# Minibinder variants against a bacterial (2Fe-2S) ferredoxin domain protein

The starting design was a largely helical, 94-residue minibinder set against a bacterial (2Fe-2S) ferredoxin domain-containing protein. All structures and binding effects were computed, not measured.

Target sequence: MAKQCTRLLVCTKGKHCSANDGPSVLKKLRRTIERCELDQFFKVKKSGCLGYCRYAPVISVESYGFYYGKVRESDCQEIIERHLAKKKPLKRLLLPSKKSK

Starting design: GSFIDELFRKAEKHPEFSSSPVYKRGLRIAARMAKKKGSKEYALALIGYVHQTDPKDMAKMSDKELEREFERDMKNMSKRELRAYERNGKLILQ

Here is the predicted structure of the unmutated complex.
């Protein structure tokens, strides 16, 4: 039976994301997935600008169209668990609907 | 009912299960399988497994075919995969 996979894009490029711990959040997400043995359920990729640069670090939950902003390394476990279980997104990090910046 | 029945009643409240006839059917079949085995860990792993299964694949199958495929997949899982599905099952029930 085919498995569903959640795709996460982390902005690590550009002035704001690289300067605001985007790479550290990416690394933490990957380490968390590996430690929890969830690599078959998540695909984590680097990304350029996602259109929310002033909210860096930014994560796109690509499969569902959600964006999280001002993400800290300490948020990564909760993000992984919530999207594994397909629960509602984390409101405290959730960015408004995408529009022109 | 049983403790296993309670686990599956809680799982049905999850939006993916409550809003989809295909997932409800998959969960019902999984409940029958879990009651035969009688193991909490197996039940949790089954809940997590059904939740991660593509509903298009389930929709193509009769109940009998689907149960056979679930049994085959559960039998062939590595310990690592079983732990991952059990973790998902626990999170669904939170």
């Amino acid at each position: 039976m085919a498995k569903q996979c959640t795709r996460l894009l982390v902005c690590t490029k550009g002035k704001h994301c690289s300067a605001n711990d985007g790479p550290s959040v990416l690394k933490k997400l990957r380490r968390t997935i590996e430690r929890c043995e969830l690599d078959q359920f998540f695909k984590v990729k680097k990304s350029g600008c996602l259109g929310y640069c002033r909210y860096a670090p930014v994560i796109s939950v690509e499969s569902y169209g959600f964006y999280y902003g001002k993400v800290r390394e300490s948020d990564c476990q909760e993000i992984i668990e919530r999207h594994l279980a397909k629960k509602k997104p984390l409101k405290r990090l959730l960015l408004p609907s995408k529009k022109s910046k | 009912g049983s403790f296993i029945d309670e686990l599956f009643r809680k799982a049905e409240k999850h939006p993916e299960f409550s809003s989809s006839p295909v997932y409800k059917r998959g969960l019902r079949i999984a409940a029958r399988m879990a009651k035969k085995k009688g193991s909490k860990e197996y039940a949790l792993a089954l809940i997590g497994y059904v939740h991660q299964t593509d509903p298009k694949d389930m929709a193509k199958m009769s109940d009998k075919e689907l149960e056979r495929e679930f049994e085959r997949d559960m039998k062939n899982m590595s310990k690592r995969e079983l732990r991952a599905y059990e973790r998902n099952g626990k999170l669904i029930l939170q």

The binder lay across three patches. Its Gln52, Asp54, Met61 and Asp73 held the target's N-terminal tail, Met1 to Gln4. Its last helix ran over target Glu37 and Phe41. Its His14, Glu16, His51 and Leu91 met target Leu84 to Lys87, where a helix gave way to a lysine-rich loop.

Variant 1. Histidine in place of Arg80, tryptophan in place of Arg83 and phenylalanine in place of Leu91 were predicted to weaken binding greatly. Both arginines had formed salt bridges with target Glu37, and Leu91 had rested on target Glu81. The variant could not be placed reliably. Lost charge pairing may have contributed, but no mutation was tested alone.

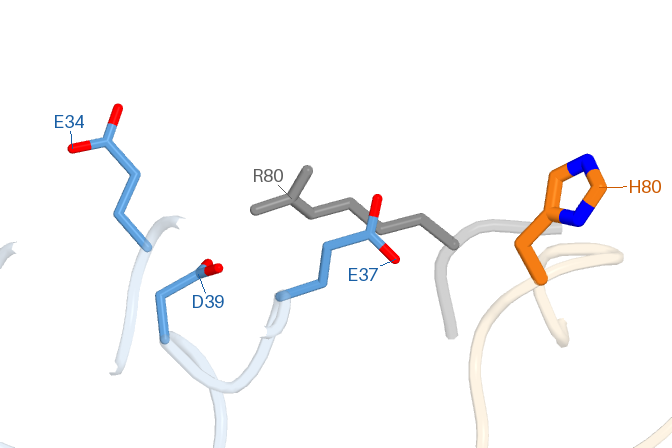
Histidine (orange) in place of Arg80 (gray), overlaid on the earlier pose, near target Glu37 and Asp39 (blue). Dashes in these pictures mark polar contacts in a single prediction; the text counts only contacts that most of the models share.

Variant 2. Glutamine in place of Met58, tyrosine in place of Arg80 and glutamate in place of Arg87 gave reason to expect much weaker binding. The old residues had met target Met1, Glu37 and Asp39, and Cys36 and Leu38, respectively. No dependable pose emerged, perhaps because a more negative helix suited this acidic patch poorly.

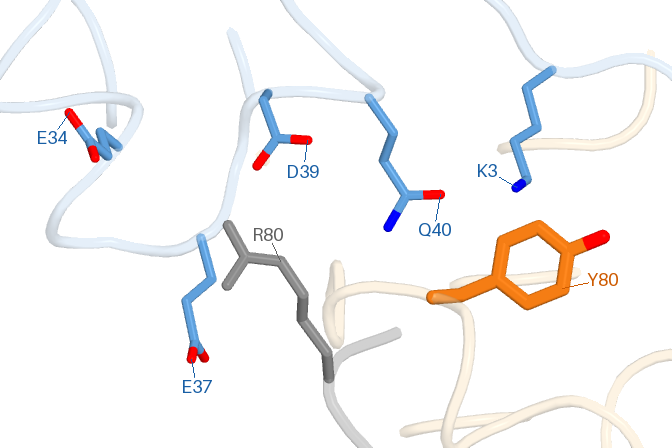
Tyrosine in place of Arg80, overlaid on the earlier pose, near target Glu37 and Asp39.

Variant 3. Next to the starting design, the variant with methionine in place of Gln52 was predicted to bind worse. Gln52 had paired backbones with target Gln4, leaned on target Phe41 and hydrogen-bonded to the backbone of target Leu84. Methionine lacks the amide for that last bond, which may have mattered in this design, though its own placement was uncertain.

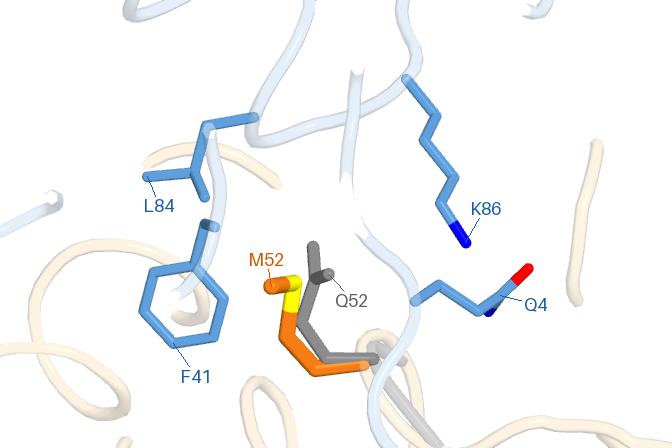
Methionine in place of Gln52, overlaid on the earlier pose, near target Gln4, Phe41 and Leu84.

Variant 4. Tryptophan in place of His51 was examined, and predicted binding was essentially unaffected. The larger ring still lay against target Ala85 and Lys86 and also reached Lys87, while its hydrogen bond moved from the target's Ala85 backbone to that of Leu84. Gains and losses nearby apparently cancelled, and the mutation was not kept.

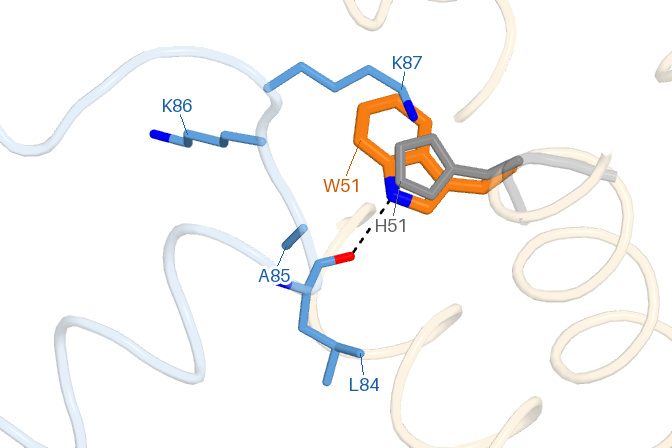
Tryptophan in place of His51, with target Leu84 to Lys87.

Variant 5. With glycine in place of Ala84, glutamine in place of Arg87 and proline in place of Leu91, the binder was expected to bind far less strongly. These last-helix positions had touched target Phe41, Cys36, Leu38 and Glu81. No trustworthy pose resulted. Glycine and proline both tend to destabilize helices, which offered one possible explanation.

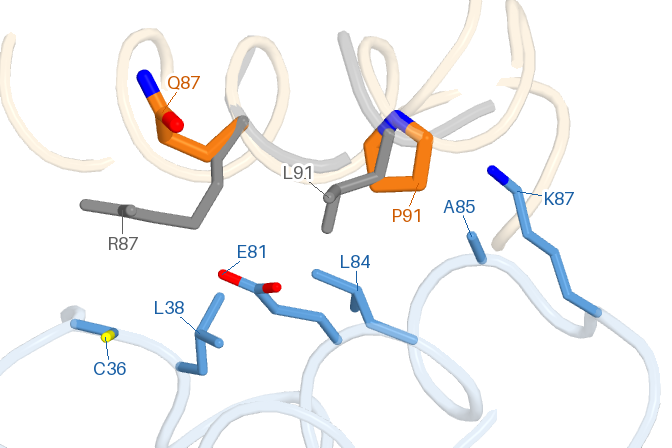
Glutamine in place of Arg87 and proline in place of Leu91, overlaid on the earlier pose, near target Cys36, Leu38 and Glu81.

Variant 6. According to the model, aspartate in place of Glu16, lysine in place of Gly48 and tyrosine in place of Asp54 increased binding. Glu16 had touched target Lys86, whereas Asp16 met target Lys87 and bonded to its backbone. Lys48 reached target Phe41 and the Leu84 backbone, where glycine had made no lasting contact. Tyr54 gave up a backbone bond to target Ala2 but lay along Ala2, Lys3 and Gln4. The wider coverage probably helped, though credit could not be divided. This became the best design so far.

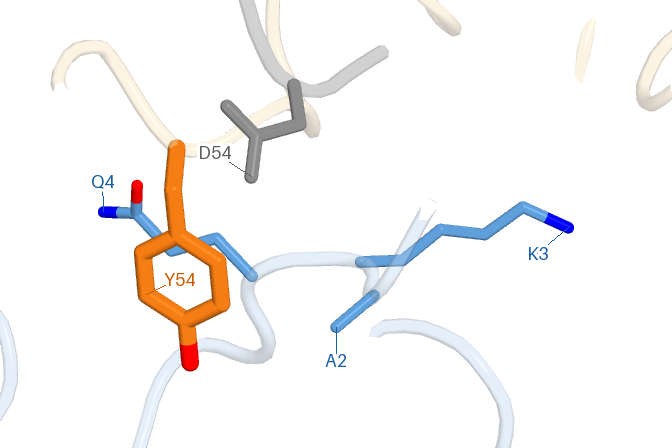
Tyrosine in place of Asp54, with target Ala2, Lys3 and Gln4.

Variant 7. Glutamate in place of Gln52 was predicted to weaken binding sharply. Gln52 had bonded to the target's Gln4 backbone and rested on its Phe41. The new contacts were unresolved, but a negative charge was plausibly costly to bury beside that ring.

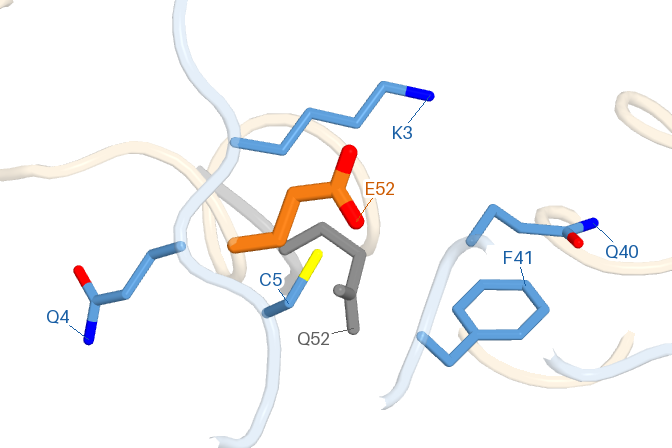
Glutamate in place of Gln52, with target Gln4, Cys5 and Phe41.

Variant 8. There was reason to expect that asparagine in place of Asp73 made binding much weaker. Asp73 had hydrogen-bonded to the backbone of target Met1, and the variant found no convincing pose. Asparagine keeps the shape without the charge, which suggested that attraction to the target's amino terminus mattered.

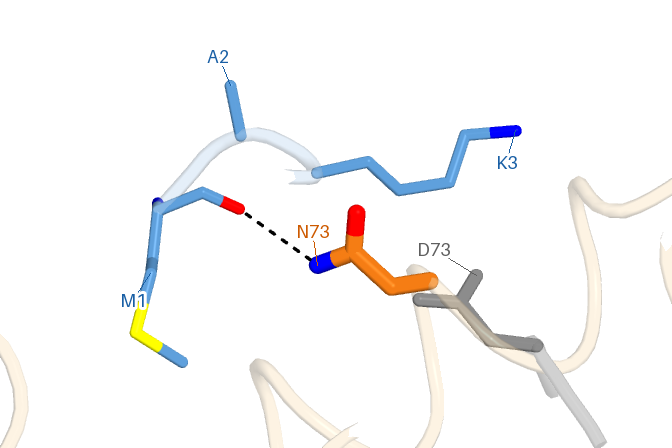
Asparagine in place of Asp73, with target Met1, Ala2 and Lys3.

Variant 9. Compared with the best design so far, the variant with asparagine in place of His51 bound far worse in the prediction. Contact with target Lys87 gave way to a bond from the residue's backbone to target Gln4, suggesting a shifted binder. Since tryptophan had been tolerated earlier, the position may have needed a ring.

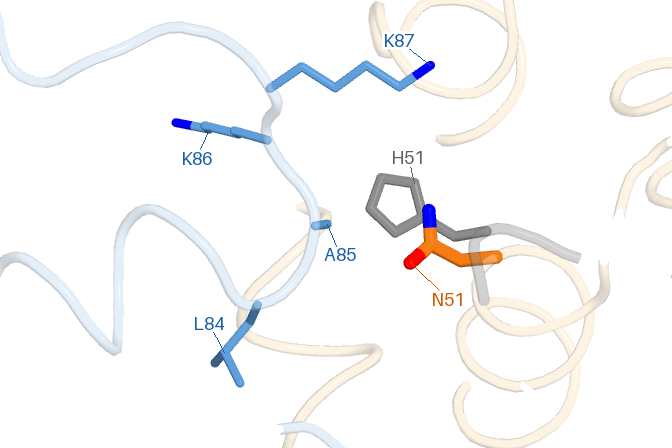
Asparagine in place of His51, with target Leu84 to Lys87.

Variant 10. Glutamate in place of Pro15 was examined, and it enhanced predicted binding. Proline had only grazed target Lys88, whereas glutamate settled against it. A longer, acidic side chain likely suited this basic loop. The mutation was carried forward.

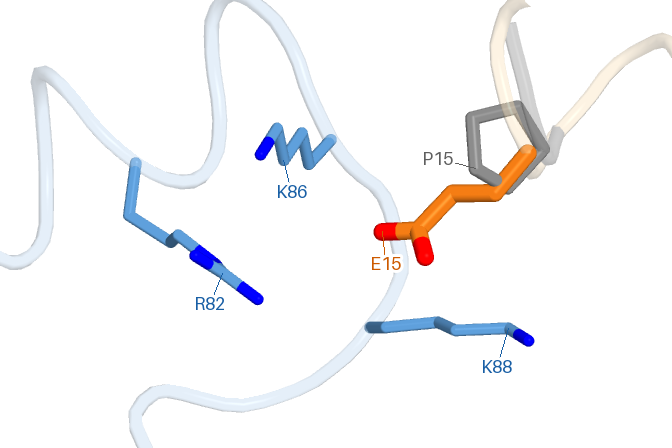
Glutamate in place of Pro15, with target Arg82, Lys86 and Lys88.

Variant 11. With glutamate in place of Asp57, the binder was expected to bind less strongly. Asp57 had sat against target Met1, but the longer side chain merely brushed target Met1 and Gln4, and binder Asn88 left target Leu84. New polar contacts, including a salt bridge from binder Glu15 to target Lys88, apparently did not compensate.

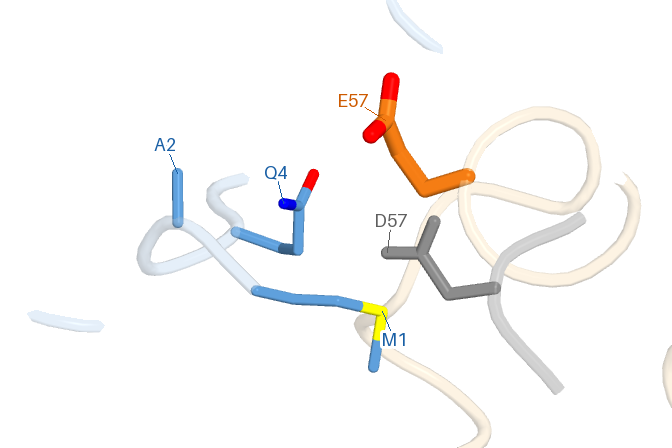
Glutamate in place of Asp57, with target Met1, Ala2 and Gln4.

Variant 12. In the model, glutamate in place of Asp16, phenylalanine in place of Tyr49 and proline in place of Tyr54 greatly decreased binding. Glu16 kept the bond to the target's Lys87 backbone, but Phe49 let go of target Lys3, and Pro54 scarcely reached target Ala2. Binder Gln52 also lost its backbone pairing with target Gln4. A looser hold on the tail was a likely cause, though no single mutation could be blamed.

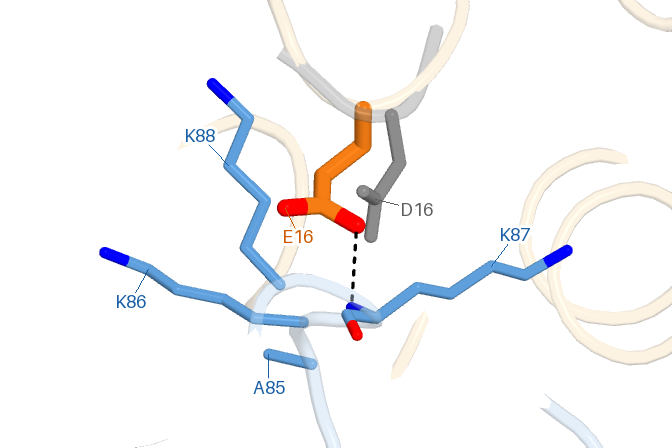
Glutamate in place of Asp16, with target Ala85 to Lys88.

Variant 13. Asparagine in place of Pro55, aspartate in place of Glu81 and valine in place of Leu91 were predicted to weaken binding severely. Pro55 and Glu81 had only skimmed target Gln4 and Gln40, while Leu91 had rested on target Leu84. With no reliable new pose, these modest contacts did not explain the loss.

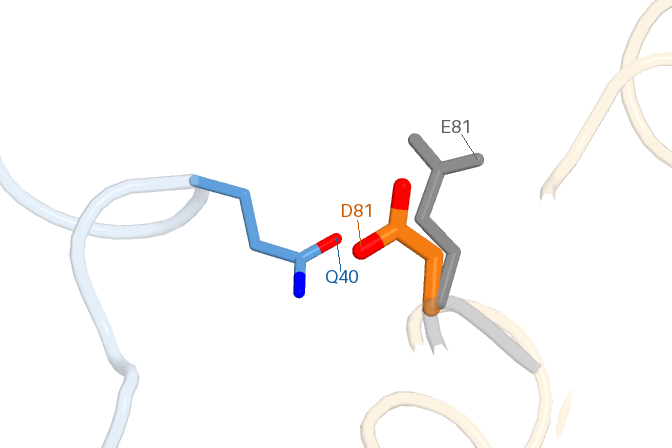
Aspartate in place of Glu81, overlaid on the earlier pose, near target Gln40.

Variant 14. Tryptophan in place of Asp16 was expected to make binding much weaker. The ring touched target Tyr64 and Lys87, but the bond to the Lys87 backbone disappeared, and binder Glu15 left target Lys88. A bulky, neutral residue seemed to suit these lysines less than an acid did.

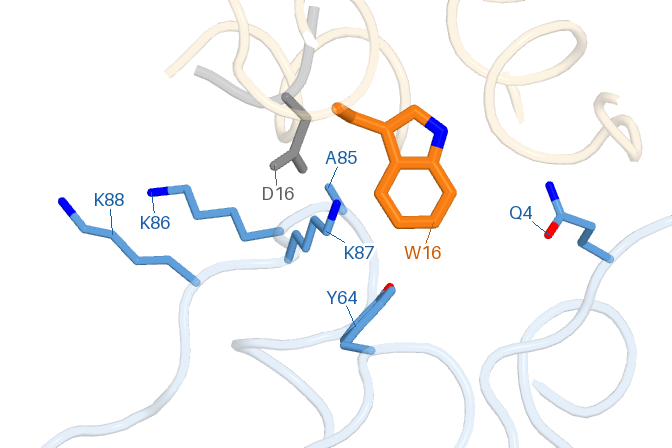
Tryptophan in place of Asp16, with target Tyr64 and Lys86 to Lys88.

Variant 15. Next to the best design so far, the variant with isoleucine in place of Met61 was predicted to bind far worse. Met61 had nestled against target Met1. The variant's position was uncertain, but a stiffer, branched side chain may have fitted poorly around that residue.

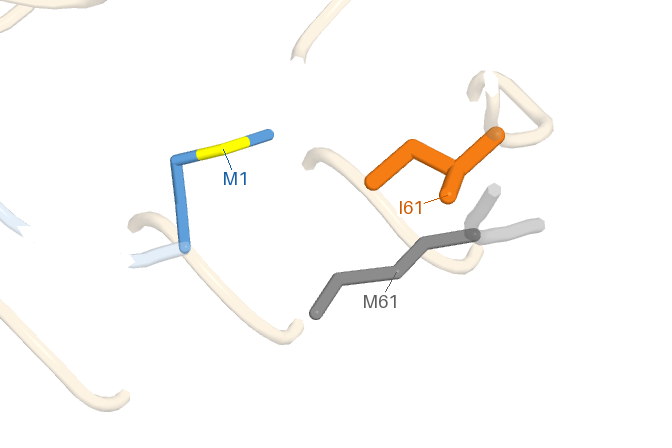
Isoleucine in place of Met61, with target Met1.

Variant 16. Tryptophan in place of His14 was examined, and computed binding was greatly diminished. A hydrogen bond to the target's Ala85 backbone became simple packing, and binder Glu15 and Asp16 lost contacts with the target's lysine loop. The large ring probably displaced its neighbors.

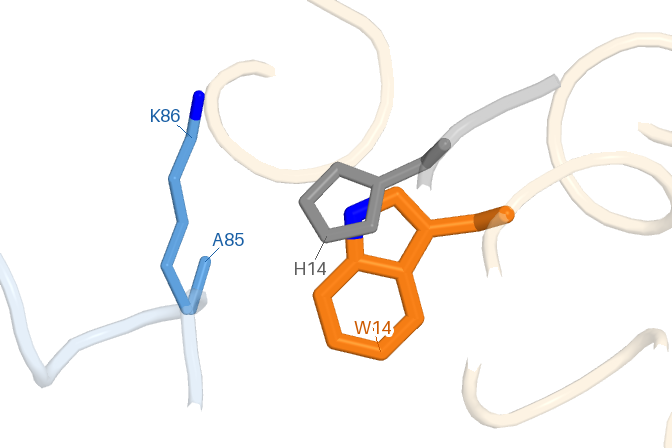
Tryptophan in place of His14, with target Ala85 and Lys86.

Variant 17. Given methionine in place of Leu91, the binder was expected to bind less strongly. Both side chains lay on target Leu84. Binder Arg80 gained a salt bridge with target Asp39, while binder Asp16 lost touch with target Lys86. These contacts did not clearly explain the decline.

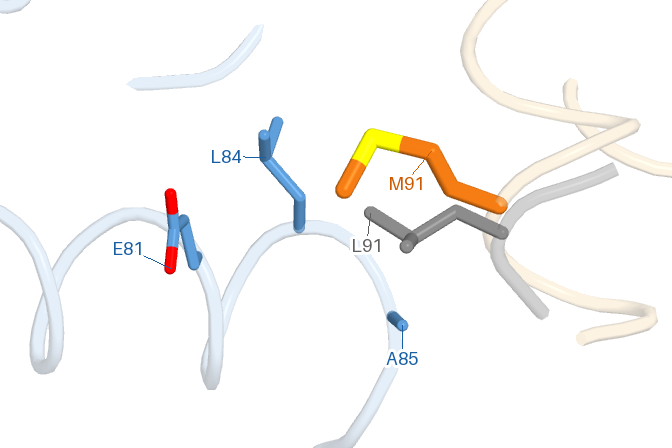
Methionine in place of Leu91, with target Glu81, Leu84 and Ala85.

Variant 18. According to the model, methionine in place of Gln52 increased binding, and it was carried forward. Met52 kept the backbone pairing with target Gln4 and the contact with target Phe41, trading a side-chain hydrogen bond for packing against target Cys5. The same mutation had fared worse in variant 3, when Gln52 was bonded to the target's Leu84 backbone. Binder Lys48 had since taken over that bond, possibly freeing position 52 for a nonpolar residue.

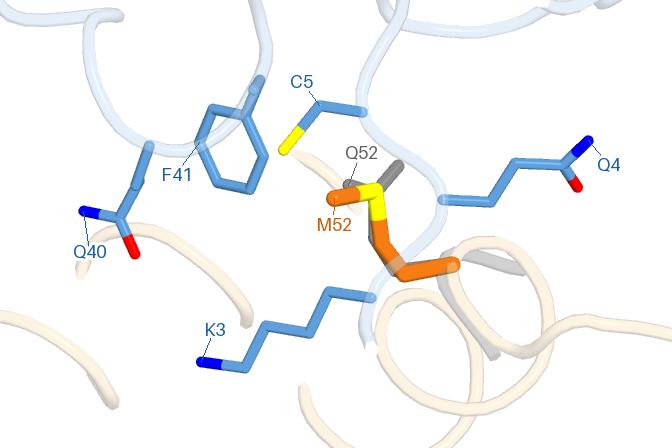
Methionine in place of Gln52, with target Gln4, Cys5 and Phe41.

Variant 19. Aspartate in place of Glu15 was predicted to leave binding about the same. The shorter acid stayed against target Lys88 and formed a salt bridge with it instead of target Arg82. One charge pair apparently replaced the other, and Glu15 was retained.

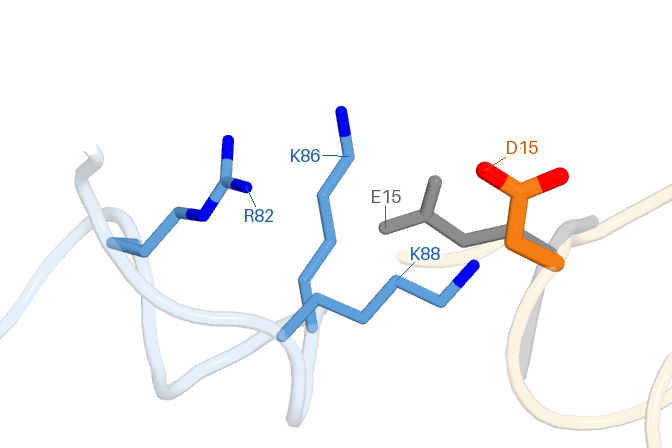
Aspartate in place of Glu15, with target Arg82, Lys86 and Lys88.

The best design overall was variant 18, predicted to bind far better than the start, with a confidently modelled interface. It carried glutamate in place of Pro15, aspartate in place of Glu16, lysine in place of Gly48, methionine in place of Gln52 and tyrosine in place of Asp54.

Final design: GSFIDELFRKAEKHEDFSSSPVYKRGLRIAARMAKKKGSKEYALALIKYVHMTYPKDMAKMSDKELEREFERDMKNMSKRELRAYERNGKLILQ

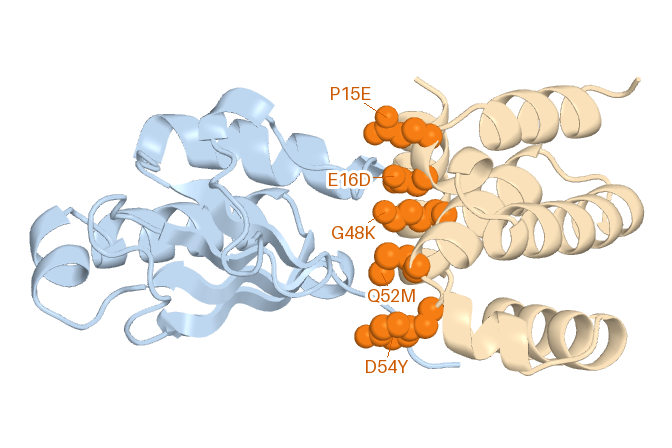
The final complex, with the target pale blue, the binder pale orange and the side chains that differ from the start as orange spheres.

The predictions favored a binder that enclosed the target's N-terminal tail. That meant a flexible Met61 and a charged Asp73 at target Met1, and backbone pairing between binder position 52 and target Gln4. Around target Phe41, they favored methionine at binder position 52, but only in the later design containing Lys48. That lysine, Asp16 and the tail-covering Tyr54 were shown to help only as a group. The target's basic loop was best served by either acid at binder position 15, an acid at 16, histidine at 14 and a ring at 51. The binder's last helix supplied Arg80 for target Glu37 and Leu91 for target Leu84.

The predictions disfavored tryptophan at binder position 14 or 16, negative charge at 52, loss of charge at 73, branching at 61, and longer replacements at 57 and 91. They also disfavored combinations that removed the last helix's interface arginines or put glycine and proline into it.